A tryptophan on one helix of the YchJ family protein from Treponema socranskii was the landmark of this binding site. The starting nanobody met it with both CDR1 and CDR3, reached into an aromatic pocket nearby, and laid CDR2 against a neighboring strand.

Target sequence: MTNEKIDMCPCGSGKKYADCCEPVITGKTKAATAEALMRARYTAYVVHEIDFIVNTCKEGEGRGDIDRKATEDWSNQSVWHGLKILRTEKGAAGDTEGIVEFEADYTRHGLRDKHHETAAFEKTDGEWL

Starting nanobody: QVQLVESGGGLVQAGGSLRLSCAASGSTISGYPNGWYRQAPGKERELVAAITAREELTYYADSVKGRFTISRDNAKNTVYLQMNSLKPEDTAVYYCAAEHIFRIGYYWGQGTQVTVSS

In silico complex, binder last:
């Protein structure tokens, strides 16, 4: 909930939170790359910024299954252990599409697990989603 | 997109058993953590049992521990909940979930009613 004491960004970039994901999460800047967006989304789960998570989930026309409560539960009920960006394909500032392969390490309900995903991102109207 | 359909509910006397099934389509369920939730009238939905995406580690709520068993059959793309020694307080609509983090949270089925009579 409160994050005044977070120094290093939870996404593992090696940058301070205030210089990495916080400006993206708070809307002060837009993510410049697909990787930057993925890092911000992971960090939002860690710091419980549910609005950012929901607002950056692009599930297409007619999605009726965005579940804010479920997202809040995942964020709050998990102990987050780290993010590893495994590779990217495109997704640079000049691209309109990008692929980010990553692993997120977490514990939920006392059970340690890893989420591995190859996620596709698109840049529409200057914003990665 | 994952679609989930629960089945196997019904009316059973206290002390009896039921086996719930959750058939998935659109993606394999082994790529997600899976869970069984239940909701009794006037109460919030609660987690009953969960199984991890990797290594199939299991969690059970204290109220069902020792009586319920979650399992997954990857060949049938199906998650099961074996419910033994049922009690009237187990009466609820049971939902299965595939928990897709980082995108949309949960995929839910439509639910199956379990009614345990005393």
């Amino acid at each position: 909930m409160t994050n005044e004491k977070i120094d290093m960004c939870p996404c593992g970039s090696g940058k301070k939170y205030a210089d990495c994901c916080e400006p993206v999460i708070t809307g002060k800047t837009k993510a410049a790359t697909a990787e930057a967006l993925m890092r911000a989304r992971y960090t939002a789960y860690v710091v419980h910024e549910i609005d950012f998570i929901v607002n950056t989930c692009k599930e297409g026309e007619g999605r009726g299954d965005i579940d804010r409560k479920a997202t809040e539960d995942w964020s709050n009920q998990s102990v987050w252990h780290g993010l590893k960006i495994l590779r990217t394909e495109k997704g640079a500032a000049g691209d309109t599409e990008g692929i980010v392969e990553f692993e997120a390490d977490y514990t939920r309900h006392g059970l340690r697990d890893k989420h591995h995903e190859t996620a596709a991102f698109e840049k529409t109207d200057g914003e990665w989603l | 997109q994952v679609q989930l359909v629960e089945s196997g509910g019904g009316l059973v006397q206290a002390g009896g058993s039921l086996r719930l099934s959750c058939a998935a389509s659109g993606s394999t369920i082994s790529g997600y953590p899976n869970g069984w939730y239940r909701q009794a009238p006037g109460k919030e939905r609660e987690l009953v049992a969960a199984i991890t995406a990797r290594e199939e580690l299991t969690y059970y709520a204290d109220s069902v521990k020792g009586r319920f068993t979650i399992s997954r059959d990857n060949a049938k793309n199906t998650v099961y909940l074996q419910m033994n020694s049922l009690k009237p307080e187990d009466t609820a609509v049971y939902y299965c979930a595939a928990e897709h983090i980082f995108r949309i949270g949960y995929y839910w089925g439509q639910g199956t009613q379990v009614t345990v009579s005393s």

All structures and changes in binding described here were computed, and none was measured at the bench.

## Round 1: Ile104Gln

When Ile104Gln was put into CDR3, predicted affinity for the target held about level. Isoleucine had rested against target Cys57, and glutamine did the same, suggesting that this contact did not require a strictly hydrophobic side chain. The starting nanobody remained the working design.

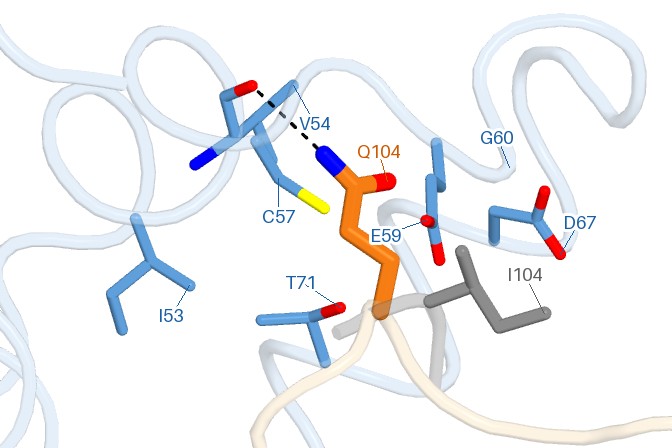
Ile104Gln near target Val54 and Cys57, with the old side chain in gray, the new one in orange and target residues in blue. Each close-up shows one of several predicted models, with close polar atoms joined by dashes; the text follows the consensus of the predictions, so the two can differ.

## Round 2: Tyr59Leu

Owing to Tyr59Leu in CDR2, the modelled complex weakened. Tyrosine had lain against target His109 and Leu111. Its broad ring may have covered them better than leucine could, but the mutant could not be placed reliably, so that explanation stayed tentative. Tyr59 was kept.

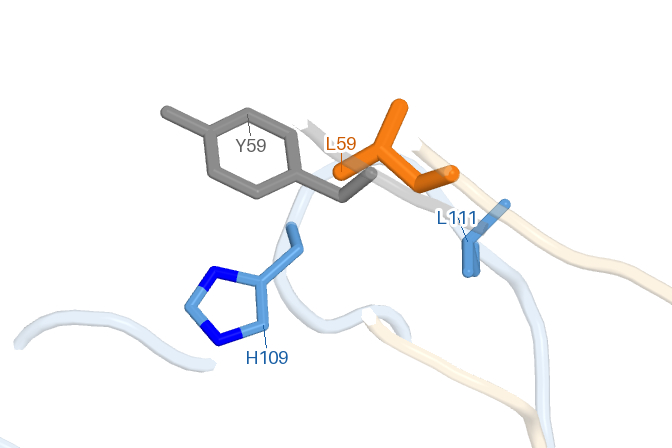
Tyr59Leu beside target His109 and Leu111.

## Round 3: Ile101Pro and Phe102Leu

When Ile101Pro and Phe102Leu were applied together in CDR3, binding was predicted to strengthen. Proline kept isoleucine's contacts with target Trp74, Tyr106 and His115. Leucine stayed in the pocket formed by target Tyr42, Tyr45, Trp80 and Phe102, although it gave up phenylalanine's reach to Met38, Ala104 and His115 and the backbone hydrogen bonds to Arg41 and Tyr45. Nearby, binder Arg103 gained a backbone hydrogen bond to target Tyr45.

Proline restricts a loop's motion, and leucine may have fitted the pocket more easily, but this round could not separate their effects. Both entered the working design.

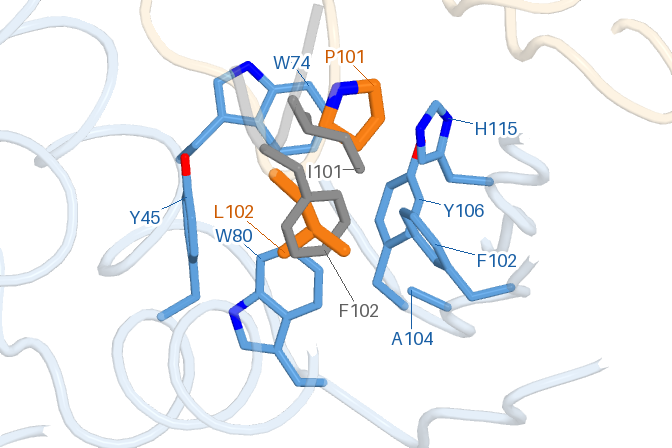
Ile101Pro and Phe102Leu among target Tyr45, Trp74, Trp80, Phe102 and His115.

## Round 4: Arg54Asn

With Arg54Asn put into CDR2, predicted affinity fell. Arginine had made a backbone hydrogen bond to target Asp113 and leaned on target Lys114, despite their shared positive charge. Asparagine only grazed Asp113. Relieving the charge repulsion apparently did not repay the lost contacts, and Arg54 stayed.

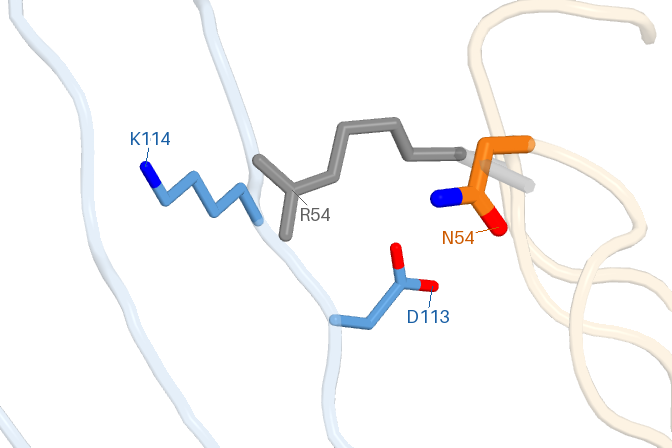
Arg54Asn next to target Asp113 and Lys114.

## Round 5: Pro33Tyr

Owing to Pro33Tyr in CDR1, the complex was predicted to become much stronger. Both residues touched target Trp74, but tyrosine offered it a broad aromatic surface, and the nanobody shifted its position. Binder Thr52 gained a hydrogen bond to target Asp113, binder Arg54 a salt bridge to target Glu103, and framework Arg45 a contact with target Ile66. Some contacts with target His109, Leu111 and His115 were lost.

The benefit may therefore have come from reseating the interface as much as from the ring itself. Tyr33 joined the working design.

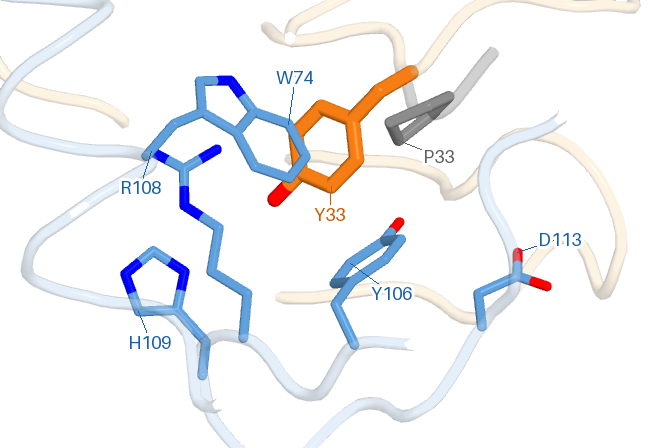
Pro33Tyr with target Trp74, Tyr106, Arg108, His109 and Asp113.

## Round 6: Tyr106Trp and Tyr107Arg

When Tyr106Trp and Tyr107Arg were applied to CDR3, modelled binding weakened sharply. Binder Tyr106 had hydrogen-bonded to target Tyr45 and nestled against the helix bearing Asp67, Ala70, Thr71 and Trp74. Tryptophan retained only the Ala70 contact, while position 107 had no stable partner before or after. The poorer fit at 106 was a plausible cause, but either mutation could have contributed. Both were dropped.

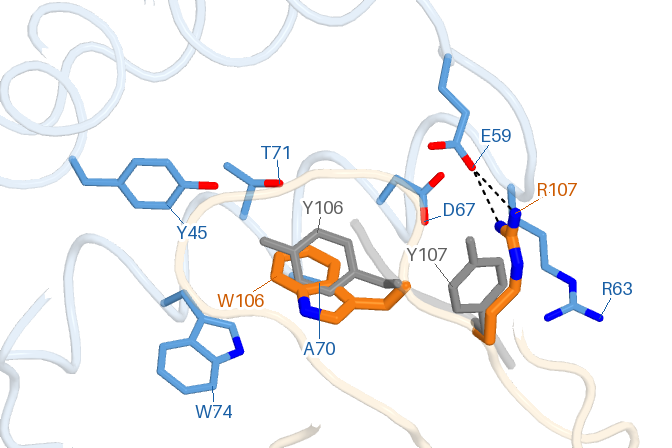
Tyr106Trp and Tyr107Arg near target Tyr45, Arg63, Asp67, Ala70 and Trp74.

## Round 7: Tyr106Met

Putting Tyr106Met into the binder lowered predicted affinity greatly. Of tyrosine's target partners, methionine reached only Ala70, and the nanobody moved on the target. A flexible hydrophobic chain seemed a poor substitute for a flat ring tipped with a hydroxyl group. The working design was unchanged.

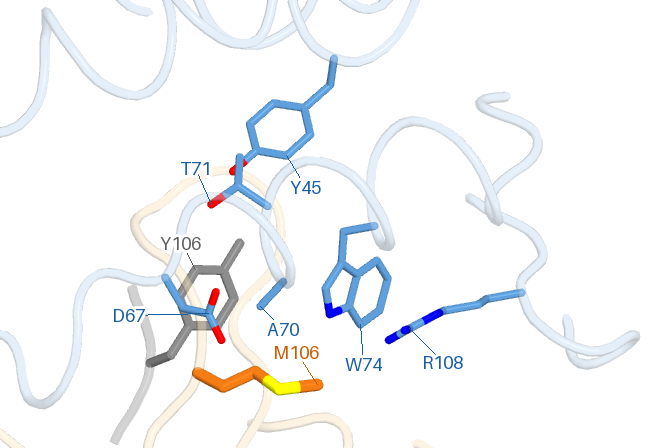
Tyr106Met with target Tyr45, Ala70, Trp74 and Arg108.

## Round 8: Tyr106Asp

As a result of Tyr106Asp, the computed complex became far weaker. Aspartate made no lasting contact with the target. It was probably too short to fill tyrosine's place, and its negative charge may have been unwelcome near target Asp67. Tyrosine was retained.

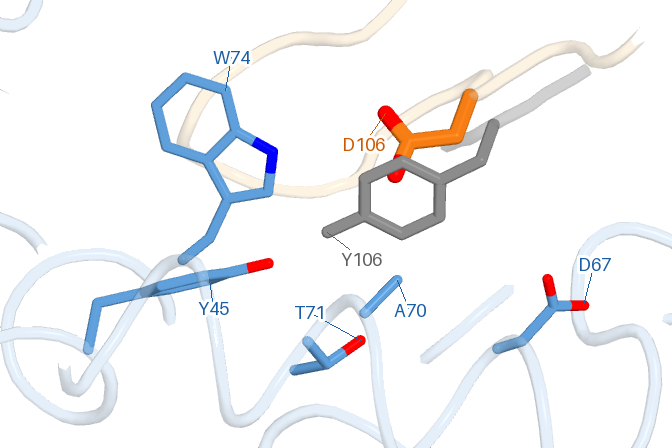
Tyr106Asp facing target Tyr45, Asp67, Ala70, Thr71 and Trp74.

## Round 9: Gly31Ser and Leu102Phe

When Gly31Ser in CDR1 and Leu102Phe in CDR3 were applied, the hold on the target was expected to weaken greatly. Neither residue at 31 engaged the target consistently. The restored phenylalanine reached target Met38 and Ala104 again, but lacked the backbone hydrogen bond that leucine by now made to target Tyr45. Binder Pro101 gained such a bond to Tyr45 while losing one to target His115.

The larger ring may have displaced the loop, although losing glycine's flexibility could also have mattered. Neither mutation was carried forward.

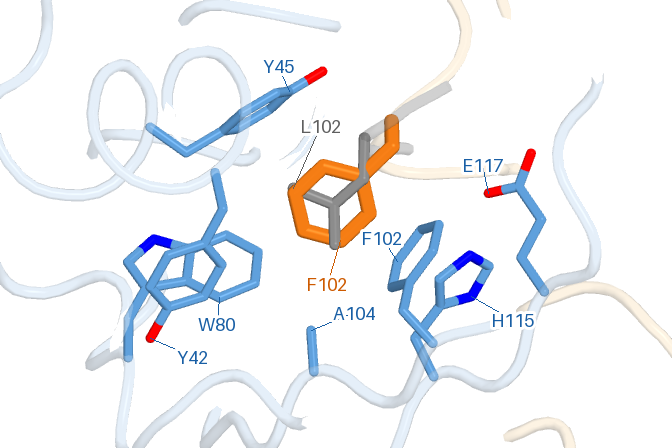
Leu102Phe among target Tyr42, Tyr45, Trp80, Phe102, Ala104 and His115.

## Round 10: Tyr107Thr

When Tyr107Thr was put into CDR3, predicted affinity dropped steeply. Neither side chain had a persistent target partner, so the contacts did not explain the result. Tyrosine may have supported the shape of the loop, and it stayed in place.

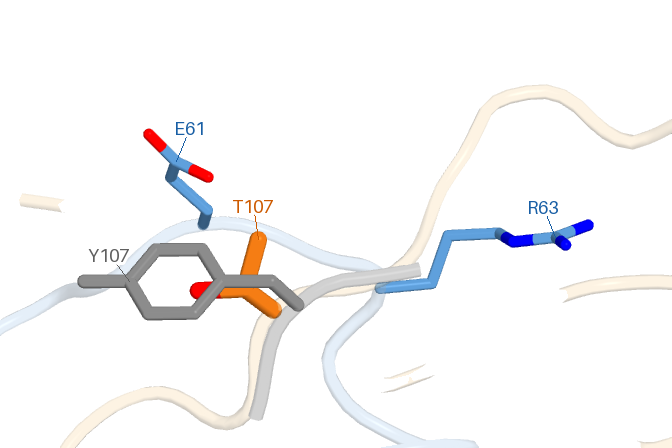
Tyr107Thr with target Glu61 and Arg63.

## Round 11: Tyr106Trp

Owing to Tyr106Trp, this time alone, the modelled complex weakened severely. Tryptophan touched target Ala70, Thr71 and Trp74, but lost the contact with Asp67 and the hydrogen bond to Tyr45. Aromatic character was evidently not enough. Together with the methionine and aspartate results, this suggested a need for tyrosine's particular shape and hydroxyl group. The mutation was discarded.

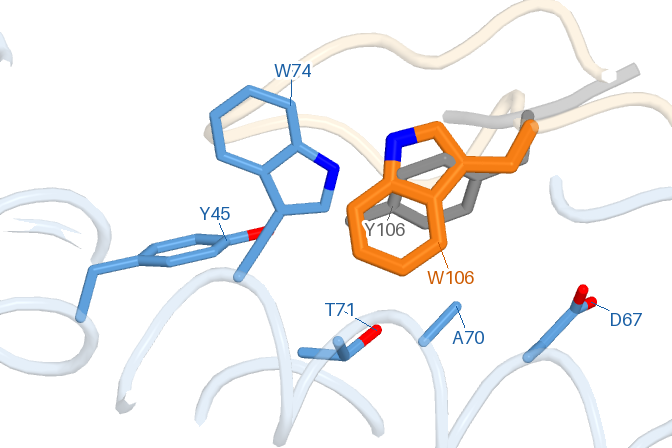
Tyr106Trp beside target Tyr45, Asp67, Ala70, Thr71 and Trp74.

## Round 12: Tyr33Arg

Once Tyr33Arg was applied in CDR1, binding was predicted to be far weaker. Arginine left target Trp74 for target Arg108, hydrogen-bonding to its backbone but bringing positive charges together. The bonds from binder Thr52 to target Asp113 and from binder Arg54 to target Glu103 also vanished. Both had arrived with Tyr33, supporting the idea that this tyrosine helped position CDR2. It remained in the working design.

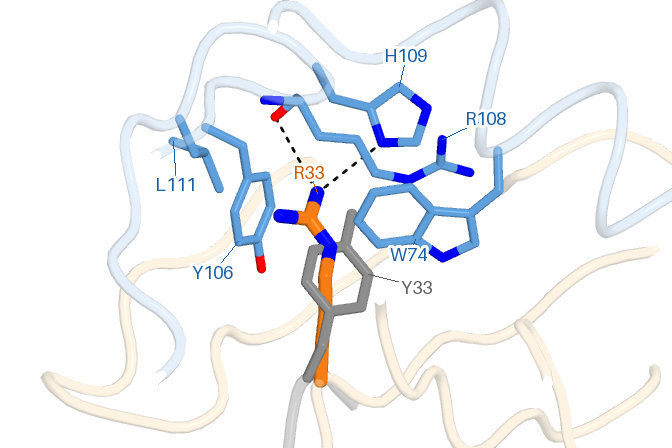
Tyr33Arg near target Trp74, Arg108 and His109.

## Round 13: His100Thr

With His100Thr put into CDR3, predicted affinity stayed about the same. Histidine had touched target His115 and Glu117, whereas threonine touched only His115. The histidine ring thus appeared to contribute little, but with no clear gain the mutation was not adopted.

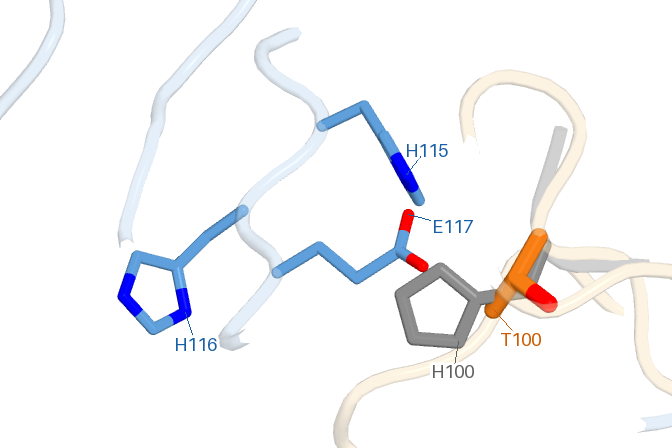
His100Thr alongside target His115, His116 and Glu117.

## Round 14: His100Ser

As a result of His100Ser, the computed complex strengthened. Where histidine had simply rested against target His115 and Glu117, serine formed hydrogen bonds to them. Threonine also carries a hydroxyl group, but its extra methyl may have prevented the same geometry. Although binder Arg45 lost touch with target Ile66, Ser100 became part of the working design.

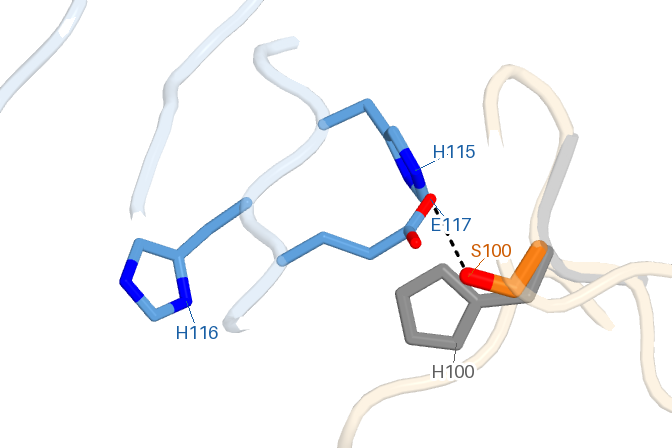
His100Ser alongside target His115, His116 and Glu117.

## Round 15: Leu102Tyr

When Leu102Tyr was applied in CDR3, modelled binding became much weaker. Tyrosine reached target Met38 and still met Phe102 and His115, but it lost leucine's contacts with target Tyr42, Tyr45 and Trp80 and the backbone hydrogen bonds to Arg41 and Tyr45. Binder Ser100 also lost its bond to target Glu117. The longer, more polar side chain probably could not settle in the pocket without disturbing its neighbors. Leu102 was kept.

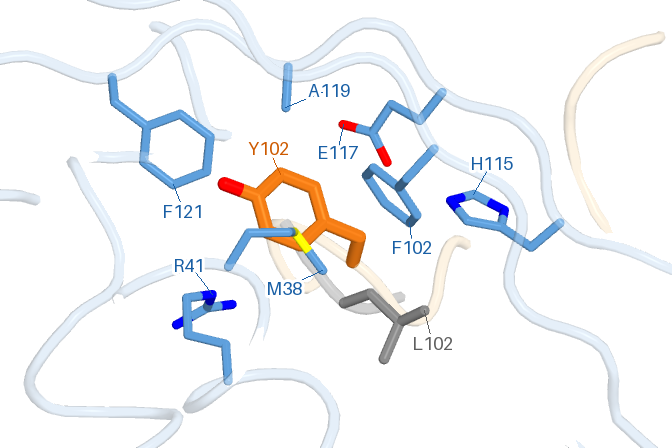
Leu102Tyr among target Met38, Arg41, Phe102, His115 and Glu117.

## Round 16: Ser100Asn

Putting Ser100Asn into the binder reduced predicted affinity. Asparagine lay against target His115 without reproducing serine's hydrogen bonds to His115 and Glu117. Polarity alone seemed insufficient at a spot where a very small side chain had done best. Ser100 stayed.

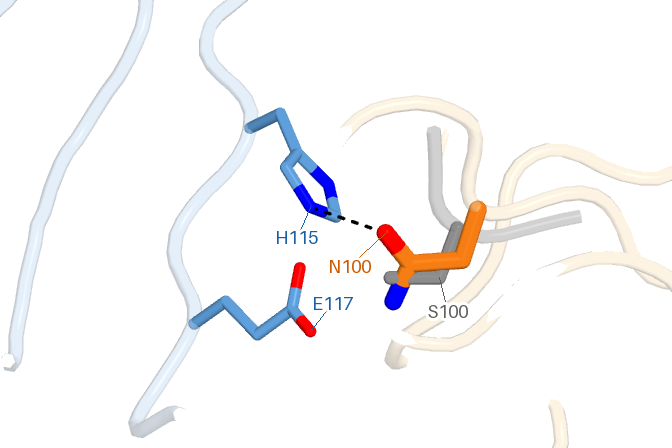
Ser100Asn with target His115 and Glu117.

## Round 17: Thr52Asn

Owing to Thr52Asn in CDR2, the complex was predicted to weaken. Asparagine preserved threonine's contact and hydrogen bond with target Asp113, but nearby binder Glu55 lost its own contact and backbone hydrogen bond with that residue. The cost may have come from a small rearrangement of the loop, and Thr52 was retained.

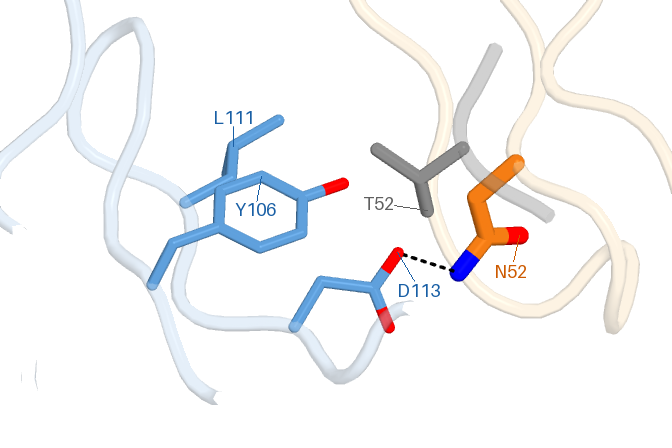
Thr52Asn near target Tyr106, Leu111 and Asp113.

## The final design and what the target favored

The best design was the one reached in round 14, carrying Pro33Tyr, His100Ser, Ile101Pro and Phe102Leu. It was predicted to bind far better than the starting nanobody, and its interface was modelled with confidence.

Final sequence: QVQLVESGGGLVQAGGSLRLSCAASGSTISGYYNGWYRQAPGKERELVAAITAREELTYYADSVKGRFTISRDNAKNTVYLQMNSLKPEDTAVYYCAAESPLRIGYYWGQGTQVTVSS

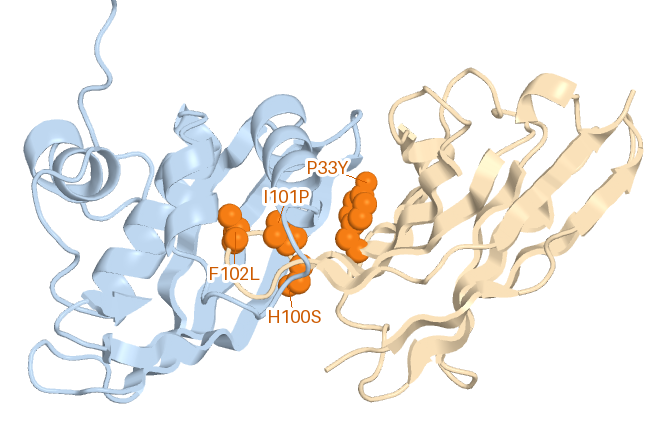
The whole final complex, with the target in pale blue, the binder in pale orange and the side chains that differ from the start as orange spheres.

Around target Trp74, the predictions favored tyrosines at binder positions 33 and 106. The latter also covered target Asp67 and Ala70, and in the final model its hydrogen bond went to target Thr71. At the aromatic pocket, they favored a compact stretch of CDR3: serine at 100 to hydrogen-bond with target His115 and Glu117, proline at 101 against target Tyr45, Trp74 and His115, and a medium-sized hydrophobic leucine at 102 to fill the pocket itself.

In CDR2, the predictions favored keeping Thr52 and the Glu55 backbone on target Asp113, a long, positive Arg54 within reach of target Glu103, and an aromatic Tyr59 against target His109. Binder position 104 tolerated glutamine in the starting design.

The changes to avoid in the binder, by these predictions, were arginine at 33, asparagine at 52, 54 or 100, tyrosine and possibly phenylalanine at 102, and every replacement tried for Tyr106. They also favored leaving binder Tyr107 alone, even though it had no stable contact with the target.